Substitutions in a minibinder against an HNH endonuclease motif protein

The target is an HNH endonuclease signature motif containing protein from Enterobacterales: MTLTIENVDLTDFTYDESARYQIRFCAKDTGVMQPGRVARCWVPSLGKLYPINNIVWLLHGKRIPEGVTIRHIDGDRANNRIDNLYPHITESTVKRLMKAGVYND

The starting design is a helical minibinder of 91 residues: QSAVDHLMDQIRKAKSSRAIIVLILLNLQAAKGLTTEAELKRIFETAMEQARGMSAKERRRIANFIRRRTKNHPGLKAALAEKVRELLALQ

The two are predicted to dock like this:
Amino acid sequence: MTLTIENVDLTDFTYDESARYQIRFCAKDTGVMQPGRVARCWVPSLGKLYPINNIVWLLHGKRIPEGVTIRHIDGDRANNRIDNLYPHITESTVKRLMKAGVYND
Amino acid sequence: QSAVDHLMDQIRKAKSSRAIIVLILLNLQAAKGLTTEAELKRIFETAMEQARGMSAKERRRIANFIRRRTKNHPGLKAALAEKVRELLALQ
């Protein structure tokens, strides 16, 4: 499921590189991180914990197309600085799009 | 180290021109038009370098893709033109 700014209300979230996970909600440092998981925070419009890396990506005006996940370049899942995030495309997604011929010359 | 550097690393591991094109297109979609011309030049140069080891058909696919994507960007088109011609000239 791909989320965009239009699908998620991020109005009260701000990107702040000094925050523990680089995000604030209503100006407060926010987020939790469990072993083996990415940092997440409560998103009221979704009614659930949601990955902070996705929130940071979306706050920067970017998109998360179907088949793309946002990953951490340095492998530190707590480091959600925008320059540490990249869109990861699974091998299965690459193969599916190659087979579908979306980009045929 | 940026998302662009990571994309270039993925391109360098790709085994086909179609895989390269899918990687580039989805990364550009994810960036939603925020990729700079300097970044595009680096991406396309990396794609052409990887394509040098591929068949003539694969090289043409990469060259045509780059020409289409730079059609309305004359500075970028000019900056890549020699490398595109060289890629097409390989045997």
């Amino acid at each position: 499921m791909t989320l965009t700014i239009e699908n998620v209300d991020l109005t009260d979230f701000t990107y702040d590189e000094s925050a523990r996970y680089q995000i604030r909600f209503c100006a407060k440092d926010t987020g939790v991180m469990q072993p083996g998981r990415v940092a997440r925070c409560w998103v009221p419009s979704l009614g659930k914990l949601y990955p902070i890396n996705n929130i940071v990506w979306l706050l920067h005006g970017k998109r998360i197309p179907e088949g793309v996940t946002i990953r951490h370049i340095d492998g530190d899942r707590a480091n959600n600085r925008i320059d540490n995030l990249y869109p990861h495309i699974t091998e299965s997604t690459v193969k599916r799009l190659m087979k579908a011929g979306v980009y045929n010359d | 180290q940026s998302a662009v550097d990571h994309l270039m690393d993925q391109i360098r591991k790709a085994k086909s021109s179609r895989a390269i094109i899918v990687l580039i297109l989805l990364n550009l979609q994810a960036a939603k038009g925020l990729t700079t011309e300097a970044e595009l030049k680096r991406i396309f140069e990396t794609a052409m370098e990887q394509a040098r080891g591929m068949s003539a058909k694969e090289r043409r696919r990469i060259a045509n893709f780059i020409r289409r994507r730079t059609k309305n960007h004359p500075g970028l088109k000019a900056a890549l033109a020699e490398k595109v011609r060289e890629l097409l000239a390989l045997q």

The site combines a largely nonpolar surface, including target Pro65, Val68, Pro87, Ile89, Val94, Leu97 and Tyr103, with a basic loop carrying Lys62 and Arg63. The binder lays its second helix across this surface, while its first helix meets target Tyr86 and its fourth reaches target Asp105. All structures and outcomes here are computed, and none is measured. Each step makes substitutions in the working design, the best binder so far, and is judged against it.

Step 1, Q1M+H6W, ranks lower than the start. Binder Met1 loosens the contact glutamine makes with target Ile73, and Trp6 rests on target Tyr86 as histidine does. The larger ring finds no new partner, though either substitution could be responsible.

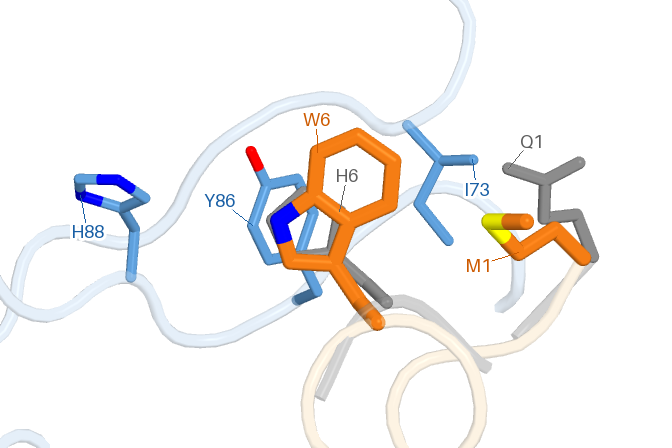
Q1M+H6W near target Ile73, Tyr86 and His88, with old side chains gray, new ones orange and target residues blue. Dashes in these pictures mark polar contacts in a single prediction; a bond that most other predictions lack is treated as absent in the text.

Step 2, L25N+N27F, is predicted to be beneficial and becomes the working design. Binder Phe27 sits against target Pro87, which asparagine only grazes, while position 25 gives up a faint contact with target Tyr103. Binder Arg68 also gains a hydrogen bond to the backbone of target Asp105. Aromatic rings pack well on proline, a plausible source of the gain, but neither substitution is tested alone.

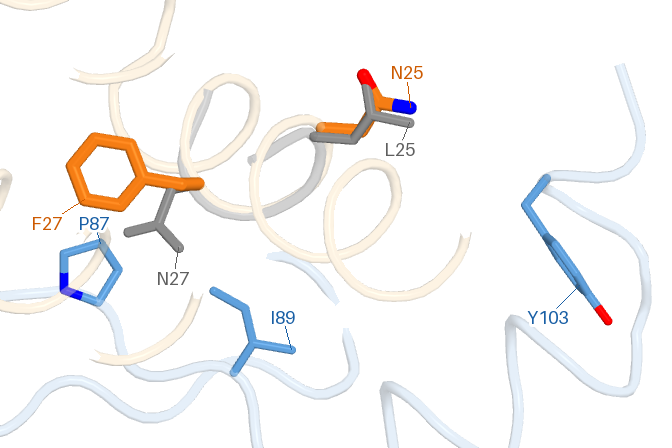
L25N+N27F beside target Pro87, Ile89 and Tyr103.

In step 3, A30Y, the predicted effect is strongly negative. Binder Ala30 nestles against target Pro65 and Pro87, its backbone hydrogen bonded to that of target Arg63. Tyrosine reaches target Val68 but loses this bond, and binder Leu23 leaves target Ile89. The ring probably needs more room than this close approach allows.

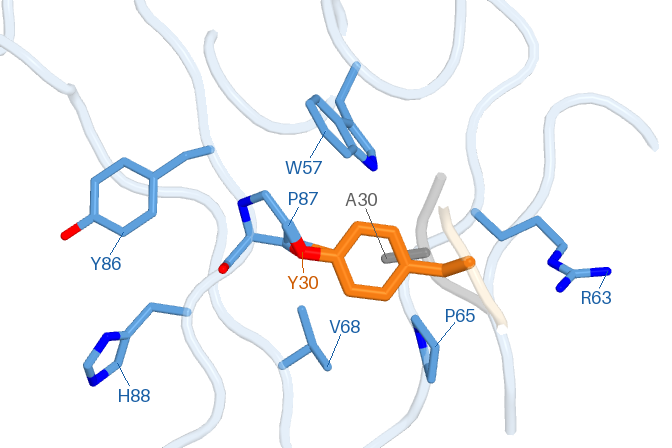
A30Y among target Trp57, Arg63, Pro65, Val68 and Pro87.

Step 4, Q1F+F27M, ranks lower. Binder position 1 still touches target Ile73, and position 27 still touches target Pro87, so the contacts do not explain the drop.

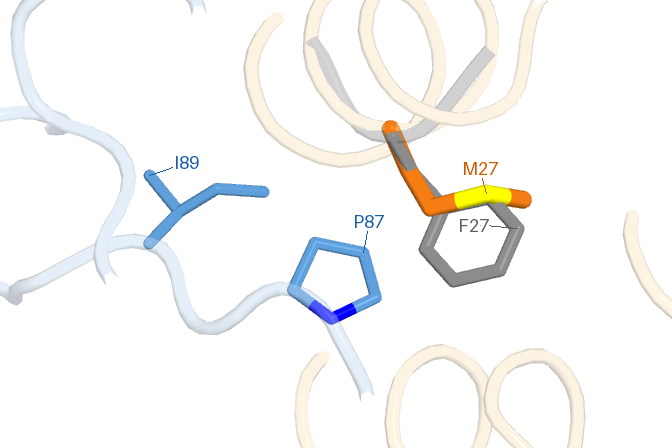
F27M beside target Pro87 and Ile89.

Step 5, V22L+F27M, is predicted to be strongly deleterious. Binder Leu22 keeps target Val94 and Leu97 and adds Tyr103, while binder Met27 spreads from target Pro87 to Val68 and Ile89. Broader contact evidently need not mean better fit. Both designs with Met27 fall behind, which suggests a preference for the rigid phenyl ring without isolating it.

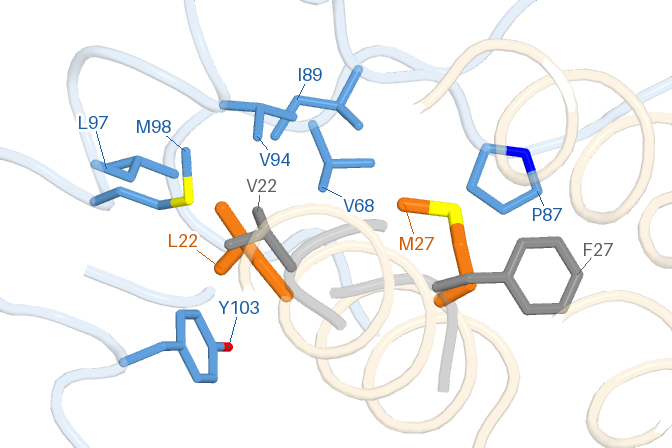
V22L+F27M with target Val68, Pro87, Ile89, Val94, Leu97 and Tyr103.

Step 6, K32G, ranks higher and is carried forward. Binder Lys32 lies against target Arg63, placing like charges together. Glycine only skims that loop, and the backbone of binder Ala30 gains a hydrogen bond to target Trp57. Relief of repulsion is the likely benefit, perhaps helped by glycine's backbone freedom. It comes despite the loss of binder Leu34's packing on target Lys62 and of binder Arg68's recently gained hydrogen bond.

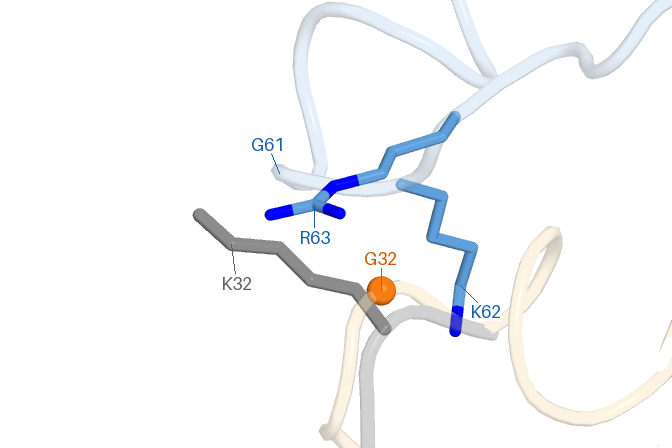
K32G beside target Gly61, Lys62 and Arg63.

Step 7, Q29I+A30Y, ranks far lower. Binder Ile29 meets target Pro65 and Tyr103, and Tyr30 this time keeps the backbone bond to target Arg63. However, the bond to target Trp57 disappears, and binder Leu26 and Phe27 come away from target Val68 and Pro87, respectively. Again tyrosine seems to unseat its neighbors.

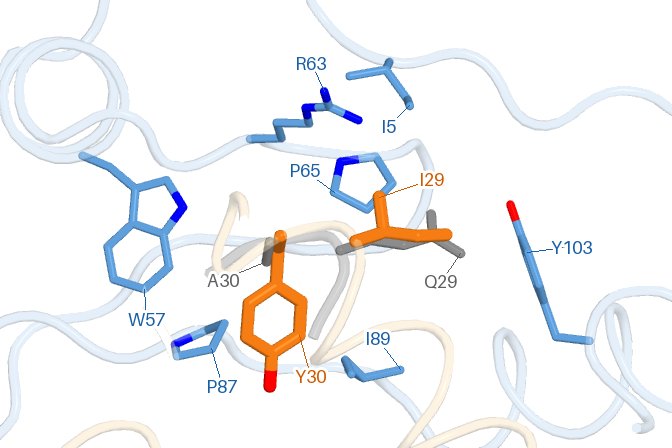
Q29I+A30Y with target Trp57, Arg63, Pro65, Pro87 and Tyr103.

Step 8, Q29L, is predicted to be neutral and is not kept. Where binder Gln29 just brushes target Arg63 and Pro65, leucine settles against both, along with target Ile5 and Tyr103. The contacts do not show why this extra packing earns nothing.

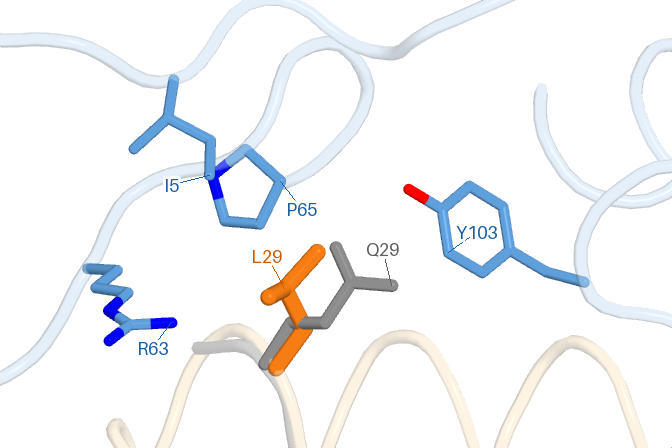
Q29L among target Ile5, Arg63, Pro65 and Tyr103.

Step 9, S2T+M54F, leaves the ranking about level, and the working design stands. Binder position 2 is marginal to target Ile73 with either side chain, and position 54 has no lasting target contact, consistent with both lying outside the core interface.

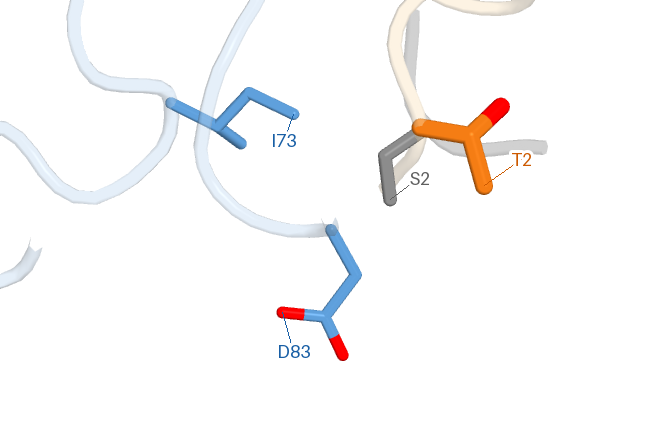
S2T near target Ile73 and Asp83.

For step 10, Q29L+L34Q, the predicted effect is positive, and both substitutions are kept. Binder Leu29 covers target Arg63, Pro65 and Tyr103. Binder Gln34, replacing a leucine that hardly reaches the basic loop, hydrogen bonds to target Lys62 and the backbones of target His60 and Gly61. Since Q29L alone is neutral, the gain probably comes from matching an amide to this polar loop, possibly with support from Leu29.

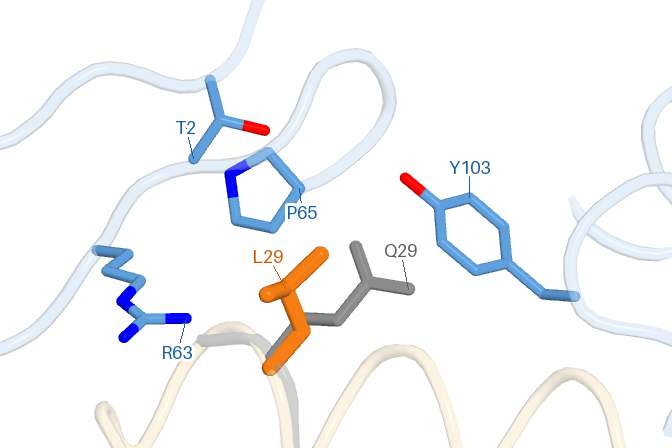
Q29L with target Thr2, Arg63, Pro65 and Tyr103.

Step 11, V22I+N25M, ranks about the same and is set aside. Binder Ile22 adds target Met98 to valine's partners. In the working design, binder Asn25 now touches target Tyr103 and hydrogen bonds to its backbone; methionine keeps only the packing. Binder Leu26 also loses target Pro65 and Val68, so gains and losses may cancel.

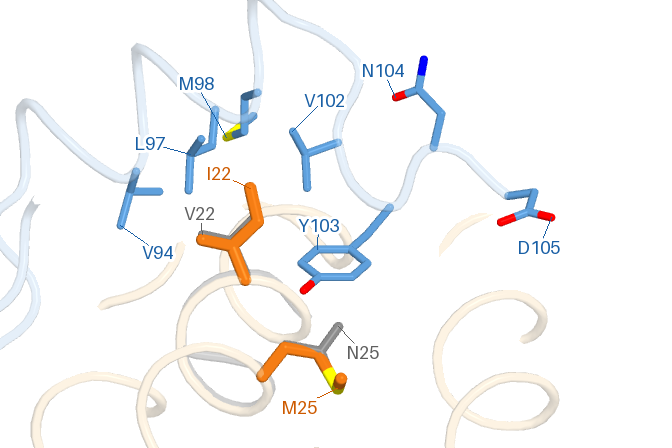
V22I+N25M beside target Val94, Leu97, Met98 and Tyr103.

Step 12, Q10I+N25V, is predicted to be deleterious. Binder Gln10 and Asn25 hydrogen bond to the backbones of target Ile89 and Tyr103, respectively. Their nonpolar replacements cannot do so and make no stable target contact, and binder Leu26 and Leu29 also lose target Tyr103. Either substitution could account for the decline.

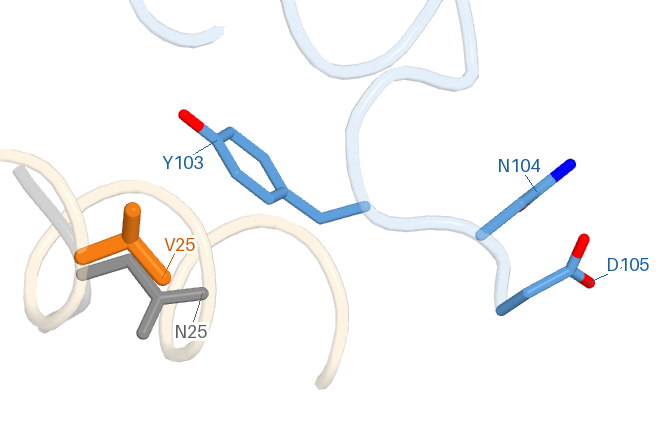
N25V near target Tyr103, Asn104 and Asp105.

Step 13, S2H+Q34P, has a large negative predicted effect. Binder His2 gains contact with target Ile73, but Pro34 forfeits glutamine's hydrogen bonds to target His60, Gly61 and Lys62. Proline has no donor and constrains the backbone, making it the likelier cause, even though binder Ala31 picks up a backbone bond to target Lys62.

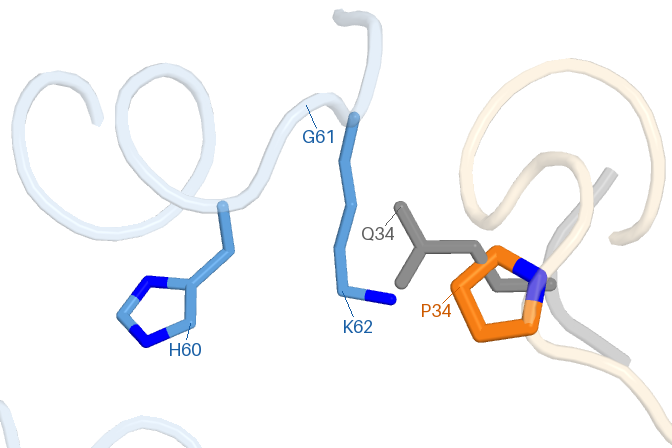
Q34P beside target His60, Gly61 and Lys62.

Step 14, A31Y+F65E, ranks lower. Binder Tyr31 leans on target Trp57 and Pro87, where alanine makes little contact, while Glu65 loses phenylalanine's contact with target Asp105. Binder Leu26 also parts from target Pro65 and Tyr103. Crowding by tyrosine and repulsion between the acidic side chains are both possible explanations.

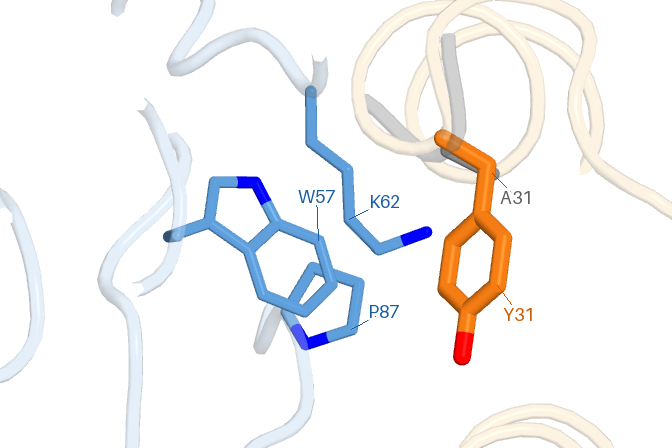
A31Y with target Trp57, Lys62 and Pro87.

Step 15, H6D+L29I, is predicted to be neutral, leaving the working design unchanged. Binder Asp6 stays on target Tyr86 and trades target Ile73 for a hydrogen bond to His88. Binder Ile29 retains target Pro65 and Tyr103 but not Arg63. Both positions appear to allow some variation.

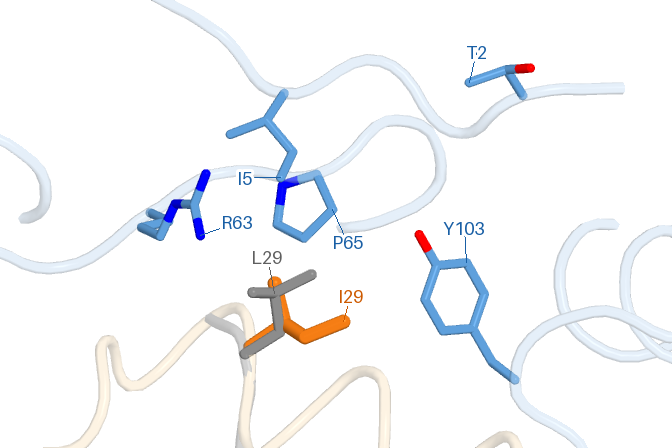
L29I near target Arg63, Pro65 and Tyr103.

Step 16, I21T+A30L, ranks far lower. Binder Thr21 exchanges contact with target Asp105 for a hydrogen bond to the backbone of target Asn104. Binder Leu30 reaches target Val68 and Ile89 but loses the backbone bond to target Trp57, and binder Leu29 slips off target Pro65. This fits the size limit inferred at position 30, although Thr21 may contribute.

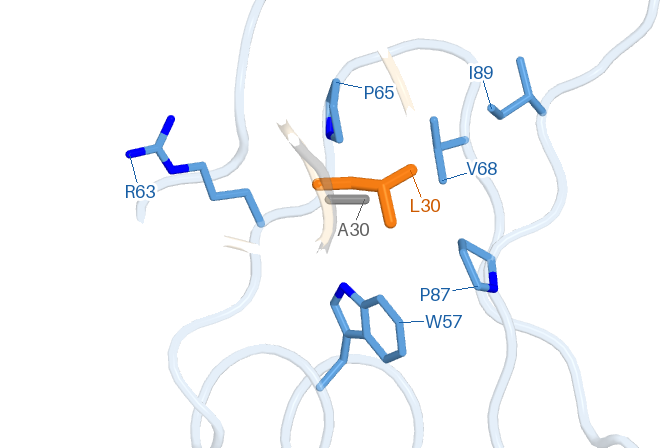
A30L among target Trp57, Arg63, Pro65, Val68, Pro87 and Ile89.

The best design is that of step 10, which carries L25N+N27F+Q29L+K32G+L34Q, ranks far higher than the start and has a confidently predicted interface: QSAVDHLMDQIRKAKSSRAIIVLINLFLLAAGGQTTEAELKRIFETAMEQARGMSAKERRRIANFIRRRTKNHPGLKAALAEKVRELLALQ

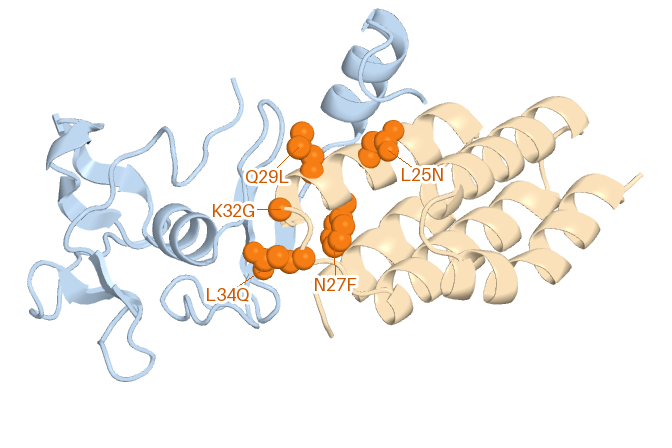
The final complex, with the target pale blue, the binder pale orange and side chains that differ from the start as orange spheres.

The predictions favor a binder whose second helix presents nonpolar side chains at positions 22, 23, 26 and 27 to the surface formed by target Pro65, Val68, Pro87, Ile89, Val94 and Leu97, with phenylalanine the preferred choice tried at 27. They favor a small alanine at binder position 30, where the backbone bonds to target Trp57 and Arg63, and glycine over lysine at 32. Around this core, amides suit the target's exposed backbone, most clearly binder Gln34 and more tentatively Gln10 and Asn25. Binder positions 2, 29 and 54 look tolerant.

The clearest things to avoid are bulk at binder position 30 and positive charge beside target Arg63. Proline at binder position 34 and methionine at 27 are also disfavored, on evidence from paired substitutions only. Added packing alone is a poor guide to predicted binding at this site.